Interviewer: The starting design is a 92-residue minibinder against the UPF0235 protein HYN46_12215 from Moraxellaceae.

Target: MLSDSVPAFAFFVKVQPNAKKTEILGLETINHPASNIPTSMLKIRLAAPPIDGKANQVLCAFIAKQFDVPLRQVTLQSGEASKIKRILVDQPKVIPALLNDID

Starting binder: SLTVREALKIVAGYLDGDEKAREKLRKALRSEEISKFWRLLPRAQHDPRYREAAKRLLKKVKGMSDEEAEEFLTKARDEDLGNFVYYLRENA

Structure prediction before any mutation:
Amino acid sequence: MLSDSVPAFAFFVKVQPNAKKTEILGLETINHPASNIPTSMLKIRLAAPPIDGKANQVLCAFIAKQFDVPLRQVTLQSGEASKIKRILVDQPKVIPALLNDID
Amino acid sequence: SLTVREALKIVAGYLDGDEKAREKLRKALRSEEISKFWRLLPRAQHDPRYREAAKRLLKKVKGMSDEEAEEFLTKARDEDLGNFVYYLRENA
């Protein structure tokens, strides 16, 4: 399954902290709090406390692994203190199959 | 259903004055497909092809100068982008 050949891939996540292990729960359509527009989001359970810096660090590392890119290519674009975040992956070589449906 | 790439094509047609594209845009913005135009805007902040279309929209629909449109896209938060999608729905 081939996505558009894009220089960057942006998507929304909804995060559940304090999990026993970090894992993707699937896609869910949720009204985005900033726009009130139904938005397909990747739901992720994080093995991290709900301390913004630590949870954000664990999230970005997990995303980098899923896209097989260095951590520096993953940017938290919005939602630093929110459970709903926008993630940018720069120049992804692989887009996880689940996310092909998000676009 | 519409992809974000297909949404871009509809926007491009609207910007070029294609009345059928304008009708498609208006219909899509009043349906669940509004989410694709909403998702187009975050992509525009970092993808030049989408950014050019978004600048043209801001200039055409909100009357922004080139400099104002660039500043908007550079600094816009998710709320600002969402507000613009609703503005577009009412003014396209």

How does it sit?

Designer: Helices 3 and 6 lie against the target's strands and a neighbouring loop. Binder W38 nestles among target F12, H32, S35, I37 and T39, while binder D78 pairs with target R86, and binder R39 and R43 with target D103. All structures and outcomes here are computed, with each effect judged by a prediction model's interface score and nothing measured in a lab.

Interviewer: What does Y50G do in the binder's helix 4?

Designer: Computed binding stays about level, so the starting design remains the incumbent, the best so far. Neither tyrosine nor glycine holds a steady contact here. Binder Y86 loses its hydrogen bond to the backbone of target S35, apparently at little cost.

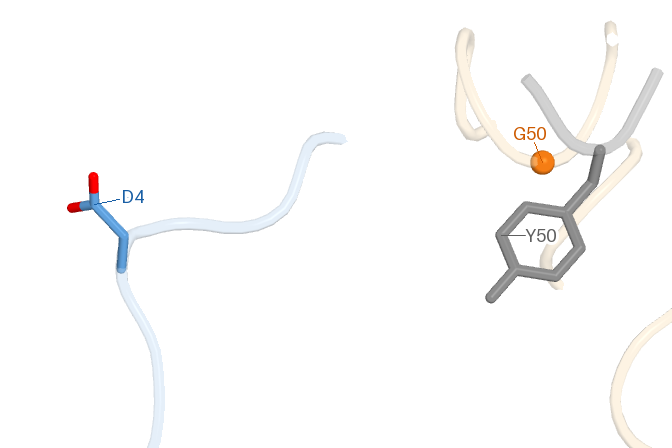
Y50G near target D4, with the old side chain gray, the new residue orange and target residues blue. The close-ups each come from a single predicted structure, whose polar contacts are dashed; the discussion ignores those that don't recur across predictions.

Interviewer: And P42A, in helix 3?

Designer: Computed binding goes down. The proline rests against target R86, and the alanine variant cannot be placed reliably. Alanine may offer too little nonpolar surface.

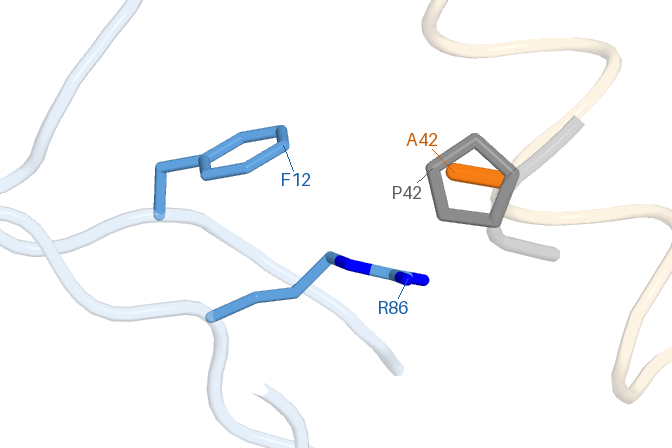
P42A with target F12 and R86.

Interviewer: What about reversing a charge in helix 6, with E79R?

Designer: That makes a far poorer predicted binder, with no dependable pose. The glutamate only grazes target A34, so its contacts don't explain the size of the drop.

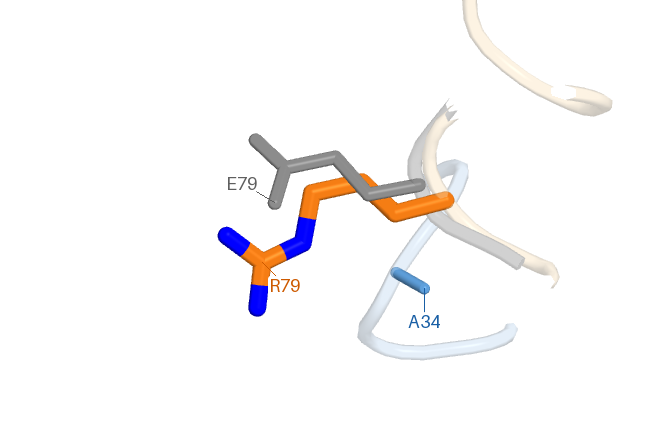
E79R laid onto the earlier pose, beside target A34.

Interviewer: Next door, how does D78L fare?

Designer: It is far inferior by the score. The aspartate lies against target H32, hydrogen-bonds to target S78 and forms a salt bridge with target R86. Leucine can make neither polar link, which probably explains why its placement becomes uncertain.

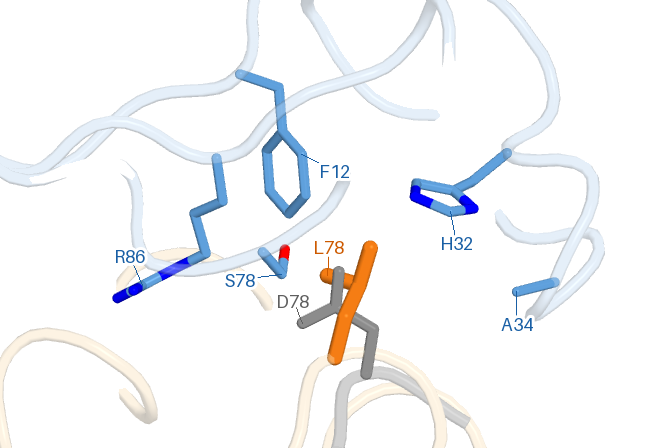
D78L among target F12, H32, S78 and R86.

Interviewer: Back in helix 3, what happens with R43H?

Designer: Computed binding goes down sharply, and no clear arrangement emerges. Arginine forms a salt bridge with target D103, which the shorter, mostly neutral histidine is unlikely to maintain.

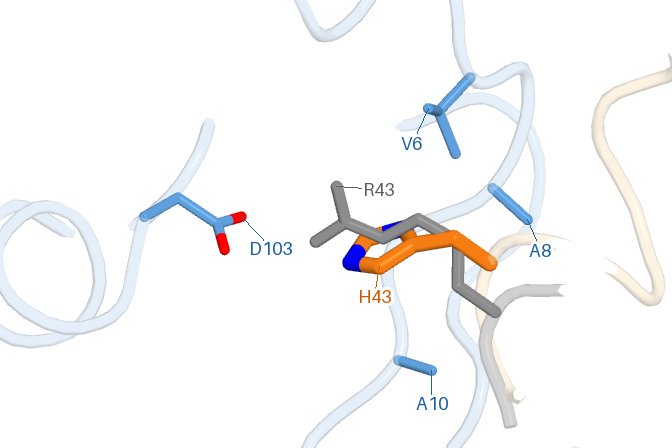
R43H with target V6, A8, A10 and D103.

Interviewer: And W38L, in the same helix?

Designer: The variant is a much poorer predicted binder. Tryptophan covers the patch around target F12 and I37 and hydrogen-bonds to target T39. With leucine the binder finds no convincing seat, perhaps for want of a broad ring and a polar group.

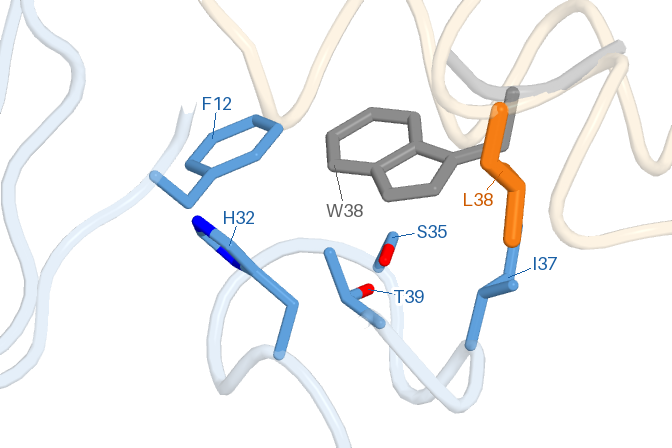
W38L laid onto the earlier pose, with target F12, H32, S35, I37 and T39.

Interviewer: What comes of K9Y, E32P, P42V and H46D together?

Designer: Computed binding goes up, and this becomes the incumbent. In helix 3, binder V42 keeps the proline's contact with target R86 and adds target F12. Binder H46 simply leans on target Q77 and L88, whereas the aspartate hydrogen-bonds to that glutamine, still touches the leucine and forms a salt bridge with target R86. Binder D78 also gains contact with target F12. Binder positions 9 and 32 make no steady contact before or after, so the other changes look more relevant, though none is isolated.

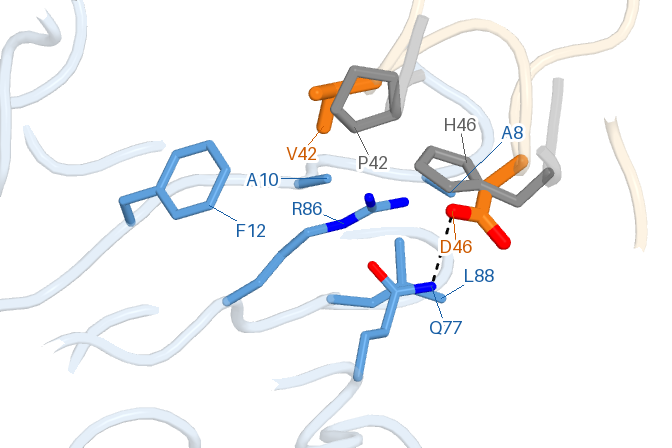
H46D and P42V with target F12, Q77, R86 and L88.

Interviewer: On that background, what does W38Y do?

Designer: It is far superior by the score and is carried forward. Tyrosine keeps contact with target F12, S35, I37 and T39, leaves target H32 and adds a hydrogen bond to target S35. A smaller ring with a hydroxyl seems to suit this partly polar patch. Elsewhere, binder V4 gains a backbone hydrogen bond with target D103, and binder Y86 trades its bond to the backbone of target S35 for packing against target N36.

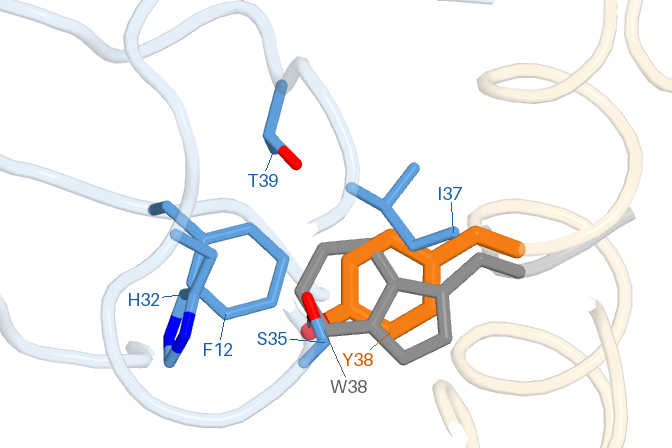
W38Y among target F12, H32, S35, I37 and T39.

Interviewer: How about V4L, R39Y, V42S and E79N?

Designer: Computed binding goes down steeply, leaving the pose unresolved. In the incumbent, binder V4 and R39 hold target D103, binder V42 meets target F12 and R86, and binder E79 rests on target A34. Losing the arginine's charge or the valine's nonpolar surface at position 42 could hurt, but the effects can't be separated.

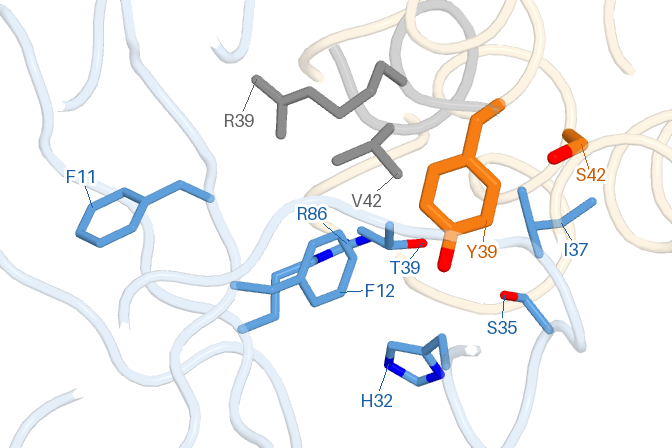
R39Y and V42S laid onto the earlier pose, with target residues including F11, F12 and R86.

Interviewer: And V4A, Y38R, R39E and D47S?

Designer: That combination is far inferior by the score and has no trustworthy placement. It removes the ring of binder Y38, puts a negative charge near target D103, and shrinks the side chains touching target D103 and P7. Any of these might contribute.

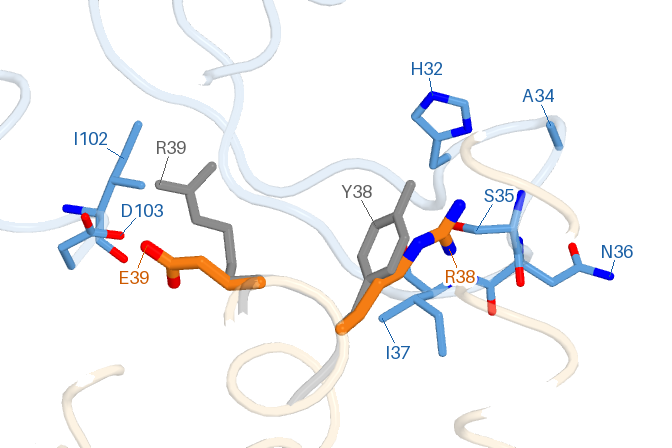
Y38R and R39E laid onto the earlier pose, with target S35, I37, I102 and D103.

Interviewer: What about R39K, R43Y, L81F and Y86L?

Designer: It is a poorer predicted binder. Binder K39 keeps the salt bridge to target D103, while binder Y43 replaces its own with a hydrogen bond and reaches target F9 and A10. In helix 6, position 81 still just brushes target R86, and binder L86 keeps target I37 but loses target N36. Binder V4 also lets go of target D103, and binder V42 of target F12. Together, the losses seem to outweigh the gains.

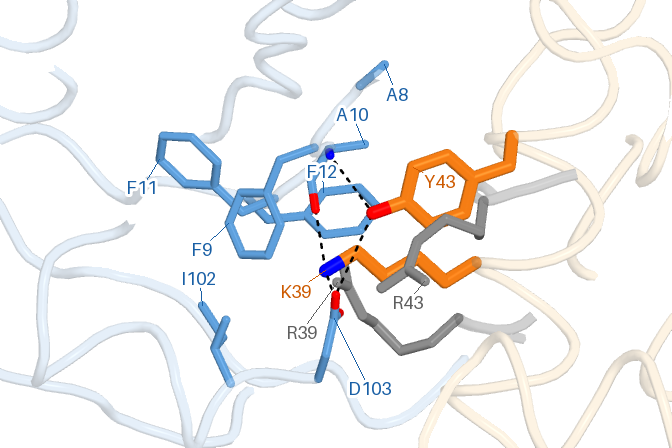
R39K and R43Y with target F9, A10, I102 and D103.

Interviewer: What does R5A do in helix 1?

Designer: Computed binding is essentially unchanged, and the incumbent stays. Arginine only skims target M1 and alanine has no lasting contact, so there seems little to lose.

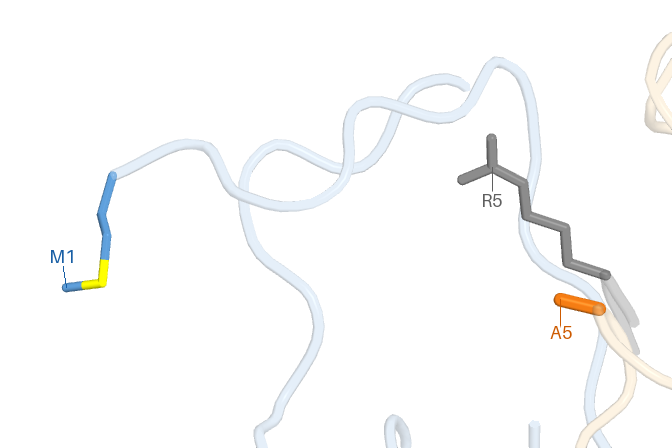
R5A beside target M1.

Interviewer: How do V4R, V42I, Q45D and D46M fare?

Designer: They give a much poorer predicted binder whose position is uncertain. Binder Q45 and D46 normally hydrogen-bond to target R86 and Q77, respectively, and methionine is ill suited to that role. Both valines also give way to bulkier residues, so crowding is another possible cause.

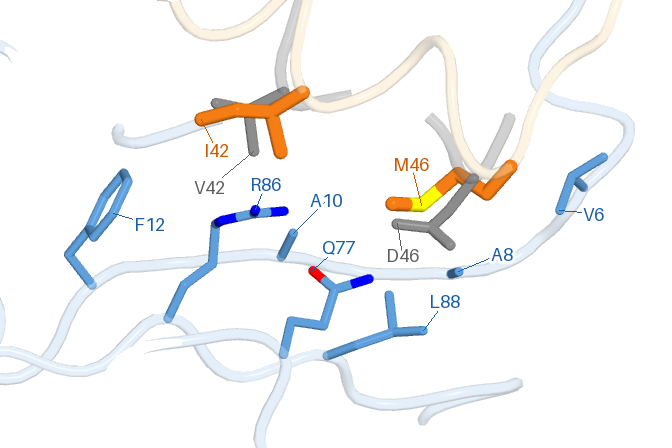
D46M and V42I with target F12, Q77, R86 and L88.

Interviewer: And G82D, in helix 6?

Designer: Computed binding goes down a long way, with no settled pose. Glycine sits just within reach of target S35 and I37, where there may be no room for a charged side chain.

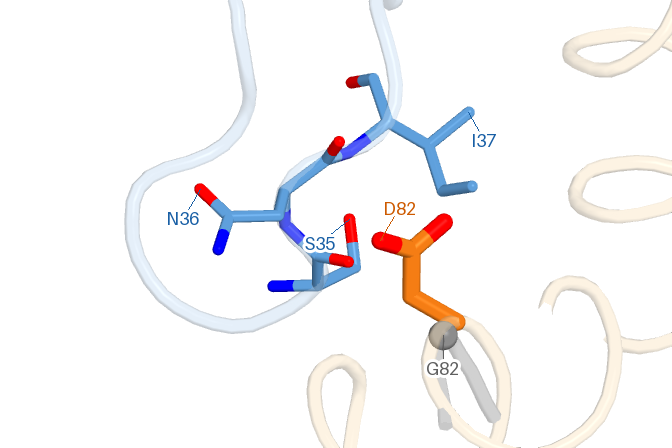
G82D laid onto the earlier pose, with target S35, N36 and I37.

Interviewer: What happens with R39M, in helix 3?

Designer: It is a better predicted binder and becomes the incumbent. Arginine's links to target A10, I102 and D103 give way to methionine lying against target F12, a good match for a flexible nonpolar chain. Binder R43 takes over the hydrogen bond to the backbone of target A10 and gains target F9, which may compensate, although binder Y38 loses touch with target T39.

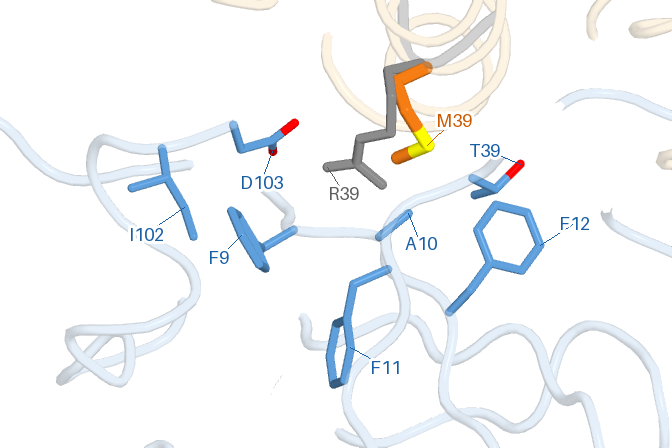
R39M with target F9, A10, F12, I102 and D103.

Interviewer: What about R77M, in the loop before helix 6?

Designer: By the score it is far inferior, and the complex is no longer well defined. The arginine has no steady target contact, so the interface doesn't explain this.

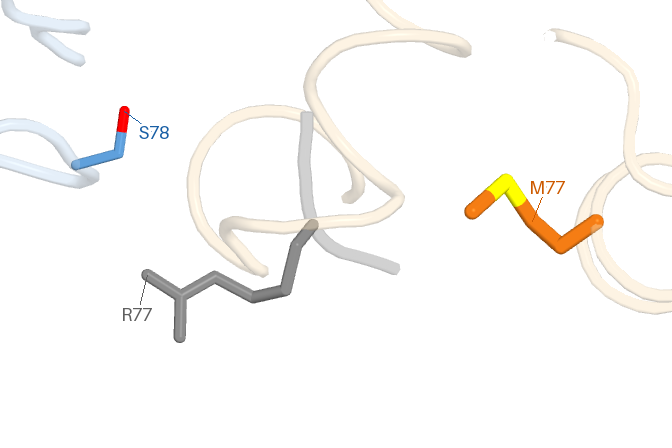
R77M laid onto the earlier pose, near target S78.

Interviewer: How does D46T do, at the end of helix 3?

Designer: Computed binding goes down. Threonine still touches target L88 but loses the hydrogen bond to target Q77, so it may be an incomplete substitute for the carboxylate.

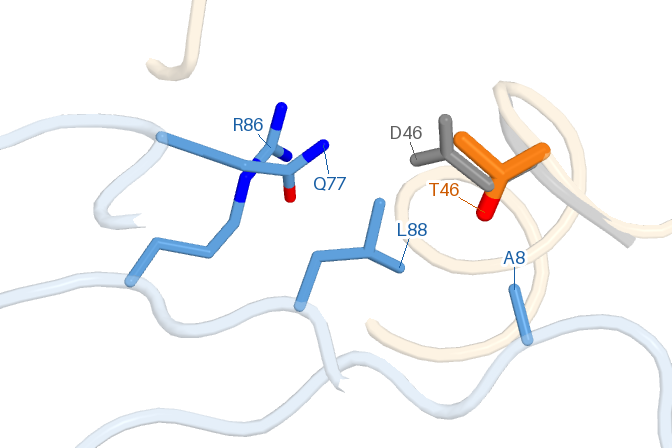
D46T with target A8, Q77, R86 and L88.

Interviewer: And D46H, restoring the starting residue?

Designer: That is a far poorer predicted binder. Histidine holds neither target Q77 nor L88, and the pose shifts. Binder D78 loses its hydrogen bond to target S78, and binder E79 leaves target A34. In this background, aspartate appears to help position the whole binder.

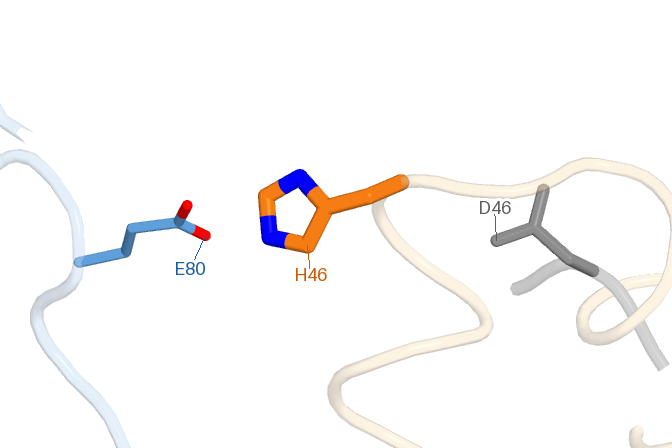
D46H near target E80, with the old binder laid onto the new pose.

Interviewer: What comes of T3S, D46E, D66E and E70D?

Designer: Computed binding goes down heavily, which the contacts don't explain. Binder E46 keeps the aspartate's links to target Q77 and L88, binder position 3 still grazes target D103, and positions 66 and 70 in helix 5 have no steady contact. Glutamate's extra length might strain the fit, but it isn't tested alone.

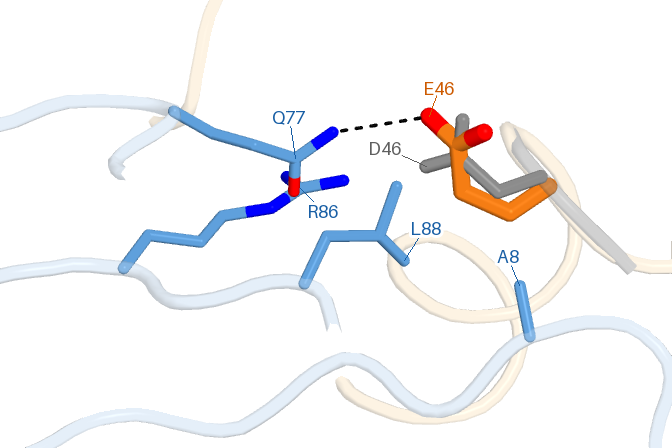
D46E with target A8, Q77, R86 and L88.

Interviewer: Which design comes out best overall?

Designer: The one carrying K9Y, E32P, W38Y, R39M, P42V and H46D. It is a far better predicted binder than the start, with a confidently modelled interface.

Its sequence: SLTVREALYIVAGYLDGDEKAREKLRKALRSPEISKFYMLLVRAQDDPRYREAAKRLLKKVKGMSDEEAEEFLTKARDEDLGNFVYYLRENA

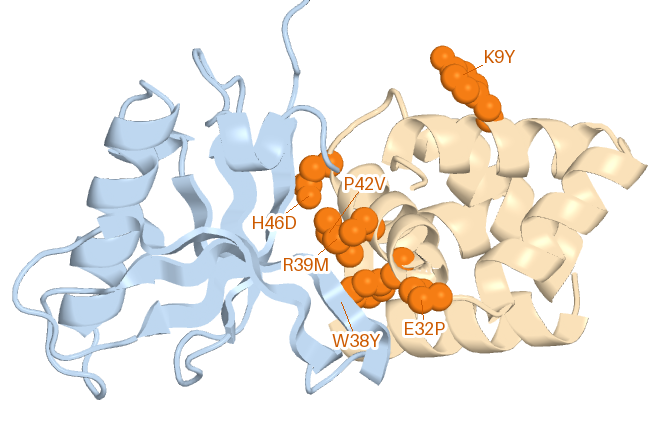
The final complex, with the target pale blue, the binder pale orange and side chains that differ from the start as orange spheres.

Interviewer: So what does this target want from a binder?

Designer: The predictions favor nonpolar packing around target F12, bordered by specific polar links. On binder helix 3, that means tyrosine at 38, which also bonds to target S35, methionine at 39 and probably valine at 42. They favor arginine at 43 for target D103 and A10, and aspartate at 46 for target Q77. On helix 6, aspartate at 78 engages target S78 and R86. Binder Q45 also bonds to target R86, and binder V85 and Y86 cover target I37, though none of these is tested alone.

On the binder, the predictions argue against leucine at 38 or 78, alanine at 42, histidine at 43, threonine or histidine at 46, and aspartate in place of G82. They also favor keeping binder R77 and E79, where the single changes tried are costly despite little or no target contact.